The binder, a 73-residue minibinder, covers a surface of helices and loops on its target, a glycosyl transferase family 28 C-terminal domain-containing protein from Bacteroidaceae. Structures and effects on binding are all computed, not measured.

Target sequence: MIFVTVGTQPNGFLRCLKEVENLIDTYGITEEVVAQIGYTNFLTDKFTTIPFTGENEFKEYIKKASVIITHAGSGAIFSSIKLGKRIIAMARLHDFNEMADNHQTELVKKLSDGGYIIDGTYSLVDAWPKLEKFVPRANDFQCDIVPVLDKYMSDLMK

Starting binder: SNDGWKFIIYFVLQEAFDNSDDVDPFDVIDKLKDFGLSMSDDEEKAIIILTKFLNQFDDVDDIYKELKKILFN

Predicted structure:
Amino acid sequence: MIFVTVGTQPNGFLRCLKEVENLIDTYGITEEVVAQIGYTNFLTDKFTTIPFTGENEFKEYIKKASVIITHAGSGAIFSSIKLGKRIIAMARLHDFNEMADNHQTELVKKLSDGGYIIDGTYSLVDAWPKLEKFVPRANDFQCDIVPVLDKYMSDLMK
Amino acid sequence: SNDGWKFIIYFVLQEAFDNSDDVDPFDVIDKLKDFGLSMSDDEEKAIIILTKFLNQFDDVDDIYKELKKILFN
Repeated sequence: MIFVTVGTQPNGFLRCLKEVENLIDTYGITEEVVAQIGYTNFLTDKFTTIPFTGENEFKEYIKKASVIITHAGSGAIFSSIKLGKRIIAMARLHDFNEMADNHQTELVKKLSDGGYIIDGTYSLVDAWPKLEKFVPRANDFQCDIVPVLDKYMSDLMK
Repeated sequence: SNDGWKFIIYFVLQEAFDNSDDVDPFDVIDKLKDFGLSMSDDEEKAIIILTKFLNQFDDVDDIYKELKKILFN
């Protein structure tokens, strides 16, 4: 099952869902697709849509998924990385009135450069073939904040 | 480079402060653990201190600026 999530921001994420339709048509995808669409006003006969989930149901969709296609929200991204999923992320863009700024592009670029996700911000069709070579990177998020915060706070007190 | 822990902290705190004027540090810790951040007890305390420090700012844009300075400077 392919799980799609566009998050729950009030302005929706129509571009992502249209790109999922194009992806299905382009590659003839027959695997079940389930999309959490939030506030997005969208109708399709190509895949199942759900507006919202509870936290436990959301995690179960991620756990069941063979591939995650997601907006670049921290919950969807890091929950999917933790479970070793193959992930295509589409950053919301200010120029498309999808978000107030472009800081999702920074997250997607950094995680893509690190090999954690595939960047699909501008095209899911172009991102999809990259799944063949993608090896889910082990979750190795080891915190090292103590010396960083100690230095910063010490500098403030001088 | 091993900057993944910085990005997880940055984006969890950014989203928390997007949604509340008074962020509960224990909710932040729970979310970070849930997303797979490995933390010692001292690191949890440091994140609690960081969150309380950021709660002192009135403007969320100042919070983001200072958080970037702490993690990526």

The binder's first helix lies against the target's Phe78, Leu107 and Phe141, while its third and fourth meet the target helix running from Ile145 to Leu156. Each candidate is built from and compared with the reference, the best design so far.

## Candidate 1

Glu43Asp leaves predicted binding about the same. The shorter acid in the third helix still touches the target's Cys143 and Ile145 and no longer sits near the like charge of Asp144. Any relief seems negligible, and the change is dropped.

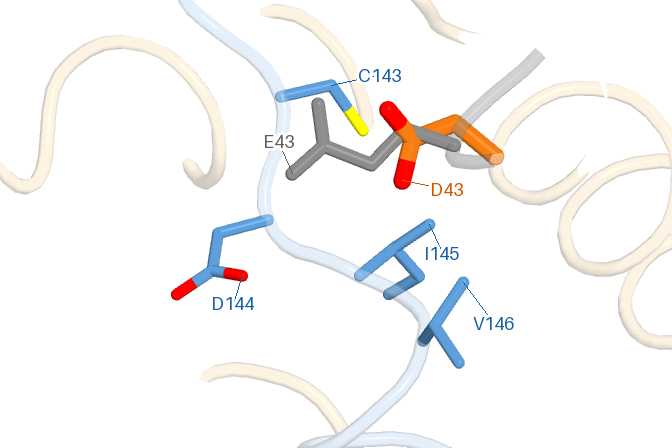
Glu43Asp near Cys143, Asp144 and Ile145, with the old side chain gray, the new one orange and target residues blue. Dashes in these pictures mark polar contacts in a single prediction; the text goes by what most predictions agree on, which may be fewer bonds.

## Candidate 2

With Ile8Leu, Gln14Leu and Leu37Arg, the modelled interface deteriorates sharply. Both new leucines keep their predecessors' partners, but Arg37 gives up packing on the target's Phe141 and Cys143 for backbone hydrogen bonds to Asn139 and Phe141. The binder's Trp5 also loses Cys143 and Ile145. Lost nonpolar packing is a plausible cause, though no single change can be blamed.

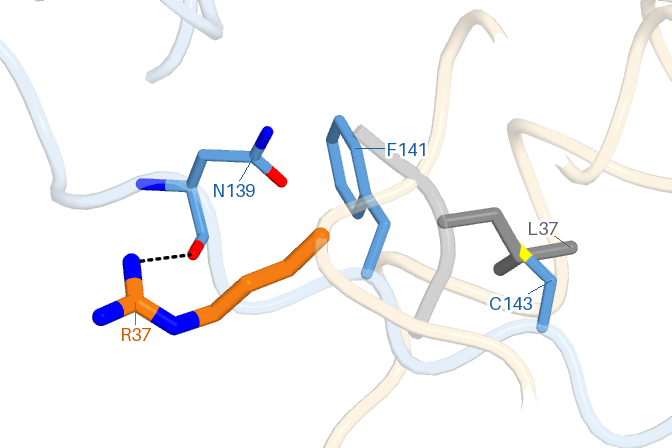
Leu37Arg beside the target's Asn139, Phe141 and Cys143.

## Candidate 3

Asp34Glu makes no appreciable difference to predicted binding. This second-helix residue loses its salt bridge to the target's Lys59, stays near Glu55 and keeps its backbone hydrogen bond to Lys82. The bridge appears to matter little. The starting design remains the reference.

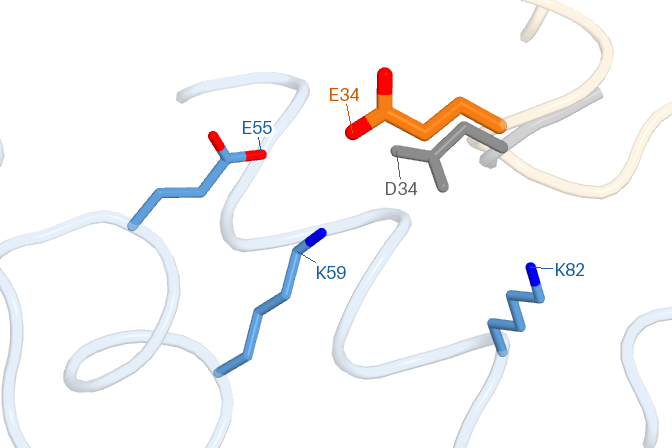
Asp34Glu with the target's Glu55, Lys59 and Lys82.

## Candidate 4

Ile8Pro, Asp34Glu and Ala46His together give stronger predicted binding and become the reference. In the third helix, Ala46 only grazes the target, whereas His46 packs against Val146 and Leu149 and hydrogen-bonds to Asp150. Pro8 keeps the target's Phe78 and Phe141, and the binder's nearby Phe7 and Phe11 gain contacts. Since Glu34 is neutral alone, the benefit probably comes from His46, Pro8 or both.

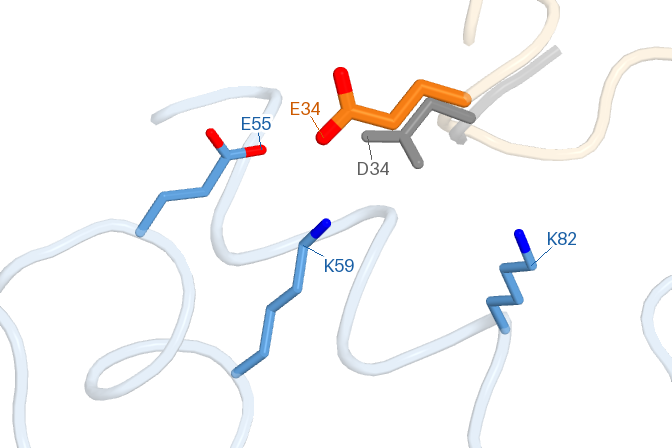
Asp34Glu and the target's Glu55, Lys59 and Lys82.

## Candidate 5

After Ile9Val, Phe11Ser and Phe35Met, predicted binding is much weaker. Phe11, in the first helix, fills a largely nonpolar target site formed by Ser74, Ile77, Phe78, Leu107 and Leu111; small, polar serine reaches only Phe78 and Leu107. Met35 loses the target's Gly75, and Val9 loses a marginal contact with Cys143. The underfilled site is the likeliest cause, though it is not isolated.

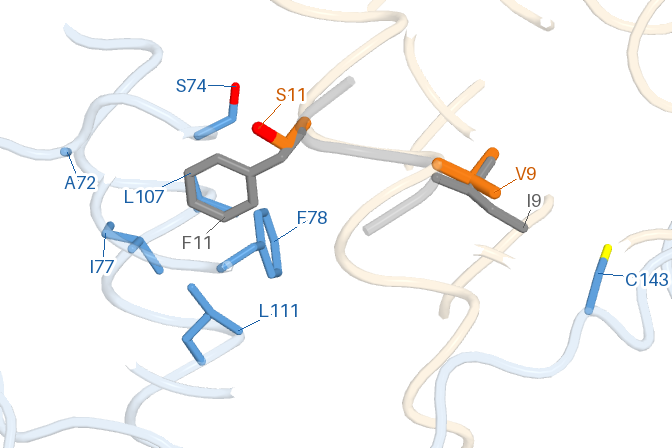
Phe11Ser and Ile9Val with the target's Ile77, Phe78, Leu107, Leu111 and Cys143.

## Candidate 6

Phe35Gln, Gly36Tyr and Asp42Val make the modelled interface deteriorate severely. No reliable pose emerges, so there are no new contacts to interpret. In the reference, Phe35 rests on the target's Ser74, Gly75 and Phe78, while the other two hardly reach the target. The loop may need glycine's flexibility at position 36, but that is conjecture.

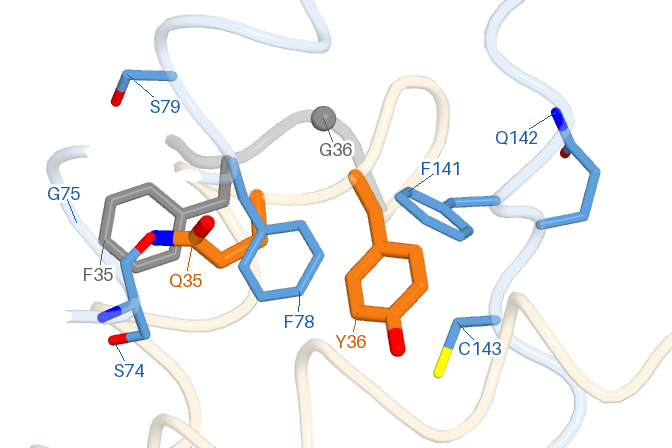
Phe35Gln and Gly36Tyr with the target's Ser74, Gly75, Phe78 and Phe141.

## Candidate 7

Trp5Tyr with Tyr10Phe leaves the modelled interface about level. Tyr5 still lies along the target's Phe141 to Ile145, trading contact with Val148 for a hydrogen bond to the Asp144 backbone. Phe10 touches the target's Leu107 as tyrosine does. These aromatic swaps seem tolerated, but neither is carried forward.

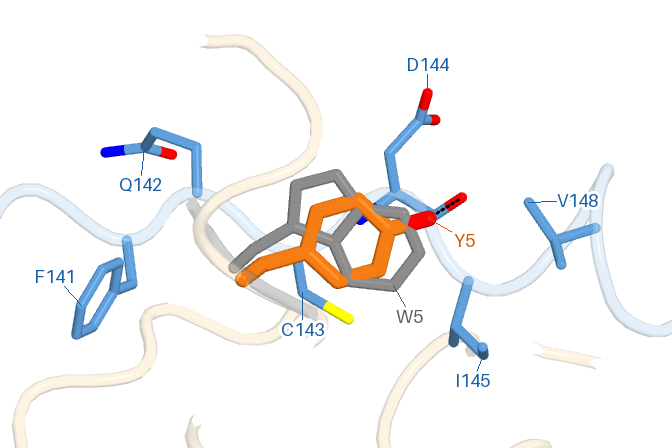
Trp5Tyr against the target's Phe141 to Ile145 and Val148.

## Candidate 8

Phe35Thr strengthens predicted binding and joins the reference. The smaller side chain keeps the target's Phe78 but loses Ser74 and Gly75. Fewer contacts do not explain the gain; perhaps the ring is a tight fit against this helix.

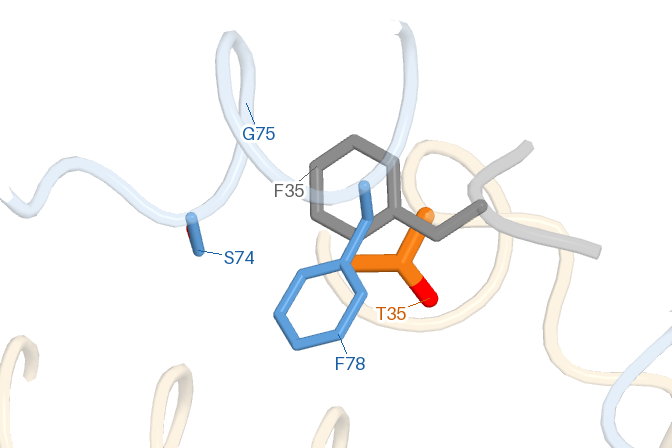
Phe35Thr beside the target's Ser74, Gly75 and Phe78.

## Candidate 9

With Gln14Lys, predicted binding is weaker. Gln14, in the first helix, rests on the target's Leu107, while lysine instead touches His103 and forms a salt bridge with Glu106. The binder's Asp18 also comes near the like charge of the target's Asp101. The new bridge apparently fails to offset these shifts, perhaps because water competes for charged groups.

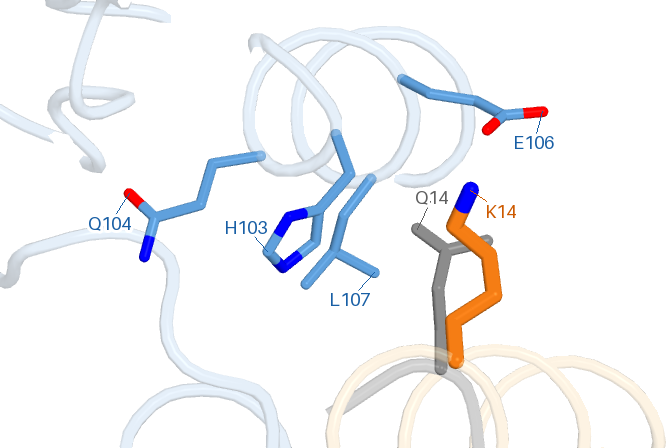
Gln14Lys with the target's His103, Glu106 and Leu107.

## Candidate 10

Ser38Ile weakens predicted binding greatly. Ser38, in the loop after the second helix, pairs its backbone with that of the target's Phe141 and Cys143 and hydrogen-bonds to Gln142. Isoleucine only brushes Cys143, and the binder shifts, taking its Trp5 away from the target's Gln142 to Asp144. A bulky, branched side chain probably cannot fit this close approach of backbones.

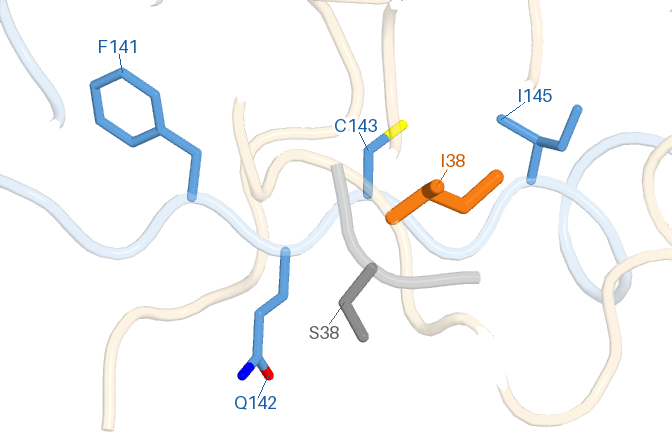
Ser38Ile near the target's Phe141, Gln142 and Cys143.

## Candidate 11

When Ile9Leu is combined with Phe11Trp, the modelled interface deteriorates. Leu9 gains the target's Ile145. Trp11 keeps all of phenylalanine's partners, adds Ala72 and Val108, and hydrogen-bonds to the Ala72 backbone. The contacts do not account for the loss, although the larger ring could crowd the site.

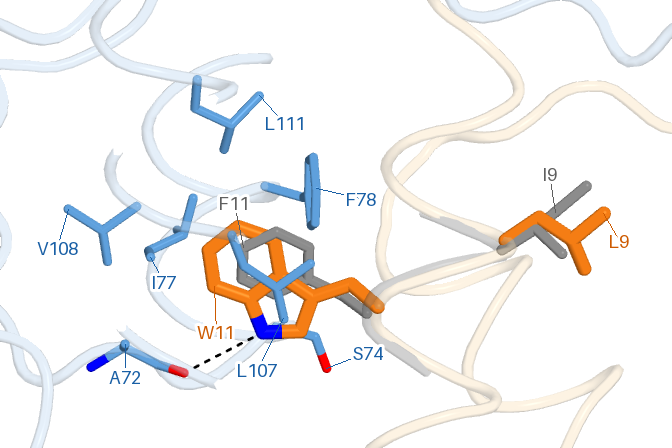
Phe11Trp and Ile9Leu with the target's Ala72, Phe78, Leu107 and Val108.

## Candidate 12

Gln14Lys and His46Ala yield weaker predicted binding. Lys14 again leaves the target's Leu107 for His103. Ala46 loses the hydrogen bond to Asp150 and most of the packing on Val146 and Leu149. This fits a useful role for histidine but does not establish it, because Lys14 is unfavorable alone.

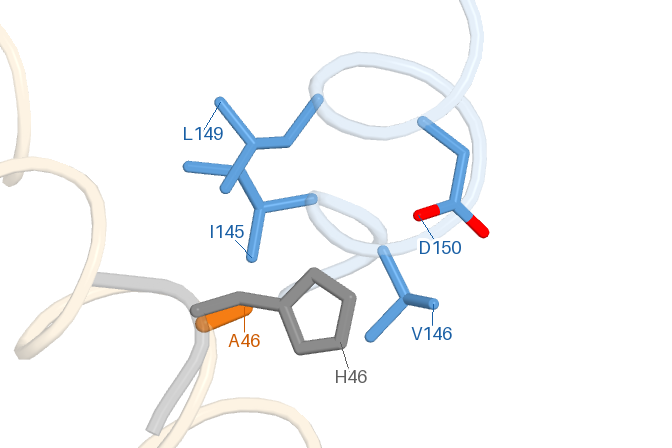
His46Ala opposite the target's Val146, Leu149 and Asp150.

## Candidate 13

For Phe11Tyr with Glu43Asp, the modelled interface deteriorates. Tyr11 hydrogen-bonds to the target's Ala72 backbone but loses Ile77 and Leu111. Asp43 keeps the same packing and is neutral in candidate 1, which points to tyrosine. Its hydroxyl may draw the ring away from the nonpolar residues.

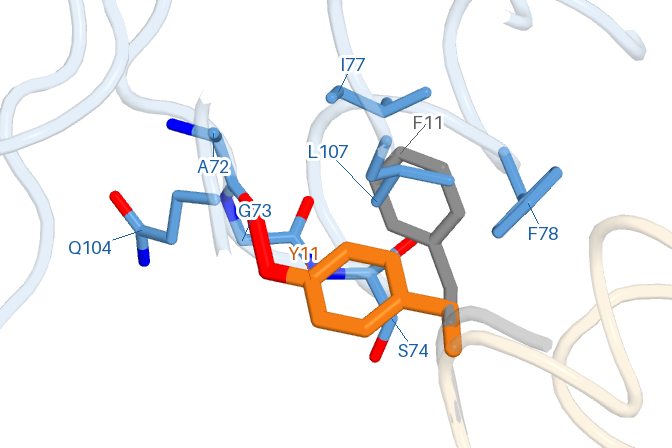
Phe11Tyr with the target's Ala72, Ile77, Phe78 and Leu107.

## Candidate 14

Phe11Ile, Gly36Leu and Phe53Met leave predicted binding far weaker, with no dependable pose. They remove the ring at position 11, the loop glycine, and a third-helix ring that covers the target's Tyr152, Met153 and Leu156. Any of these could be responsible.

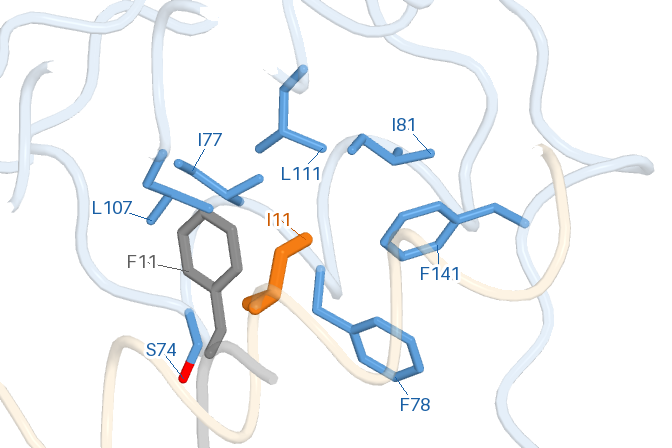
Phe11Ile among the target's Ile77, Phe78, Leu107 and Leu111.

## Candidate 15

With Phe11Met, Leu37Phe and Leu50Phe, the modelled interface deteriorates markedly. Met11 loses the target's Ile77 and Leu111. The new rings at 37 and 50 find no extra partners, and the binder's Ser38 loses its backbone bond to the target's Phe141. Poorer filling at 11 and added bulk elsewhere may both contribute.

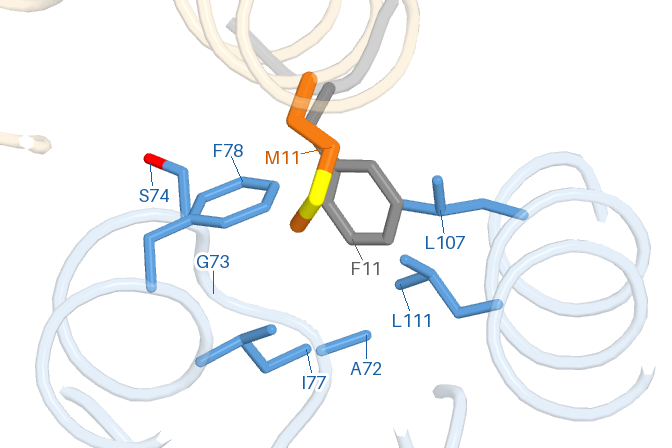
Phe11Met with the target's Ile77, Phe78, Leu107 and Leu111.

## Candidate 16

Pro8Glu and Tyr10Phe bring stronger predicted binding, and both enter the reference. Glu8 still packs on the target's Phe78 and Phe141 and adds a salt bridge to Lys82, a good use of its nonpolar stem and charged tip. Phe10 keeps the target's Leu107 and Lys110. Elsewhere, the binder's Phe11 gains Ala72 and Gly73, while its Ser38 loses the backbone bond to Phe141. Glu8 is the likelier contributor, since Phe10 is part of a neutral pair in candidate 7, but neither is tested alone.

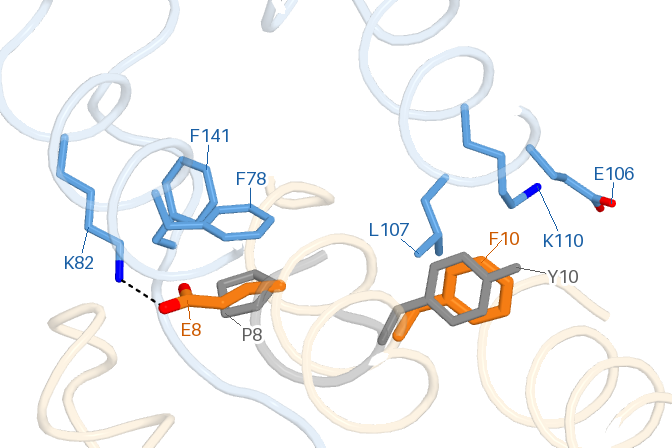
Pro8Glu and Tyr10Phe with the target's Phe78, Lys82, Leu107, Lys110 and Phe141.

## What the target wants

Candidate 16 is the best design overall, with a confidently modelled interface and much stronger predicted binding than the start. It carries Ile8Glu, Tyr10Phe, Asp34Glu, Phe35Thr and Ala46His.

Final binder: SNDGWKFEIFFVLQEAFDNSDDVDPFDVIDKLKETGLSMSDDEEKHIIILTKFLNQFDDVDDIYKELKKILFN

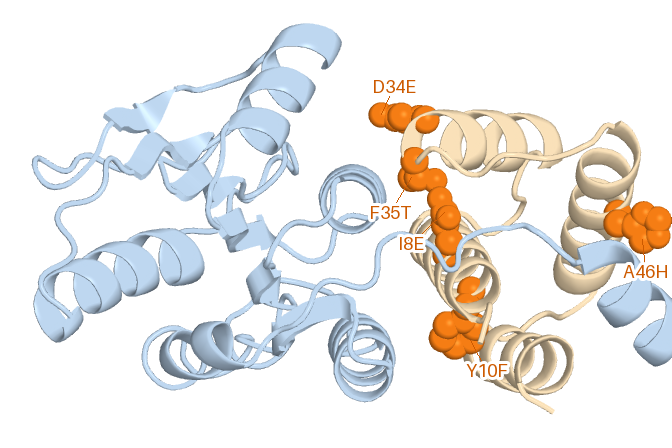
The final complex, with the target pale blue, the binder pale orange and side chains that differ from the start as orange spheres.

The predictions favor phenylalanine at binder position 11, against the target's Ile77, Phe78, Leu107 and Leu111. Every replacement fares worse, though always alongside other changes. They also favor an aromatic residue at 5 along the target's Phe141 to Ile145, and threonine over phenylalanine at 35. Glu8 reaching the target's Lys82 and His46 reaching its Asp150 each combine packing with a polar bond, and both arrive in improving combinations. The binder's Ile47, Leu50 and Phe53 cover the nonpolar face of the target's last helix, though their individual worth is untested.

The predictions argue against isoleucine in place of Ser38 and lysine at 14 and, less certainly, against replacing Gly36 or Leu37. An added salt bridge or hydrogen bond tends not to help the modelled interface when it costs nonpolar packing.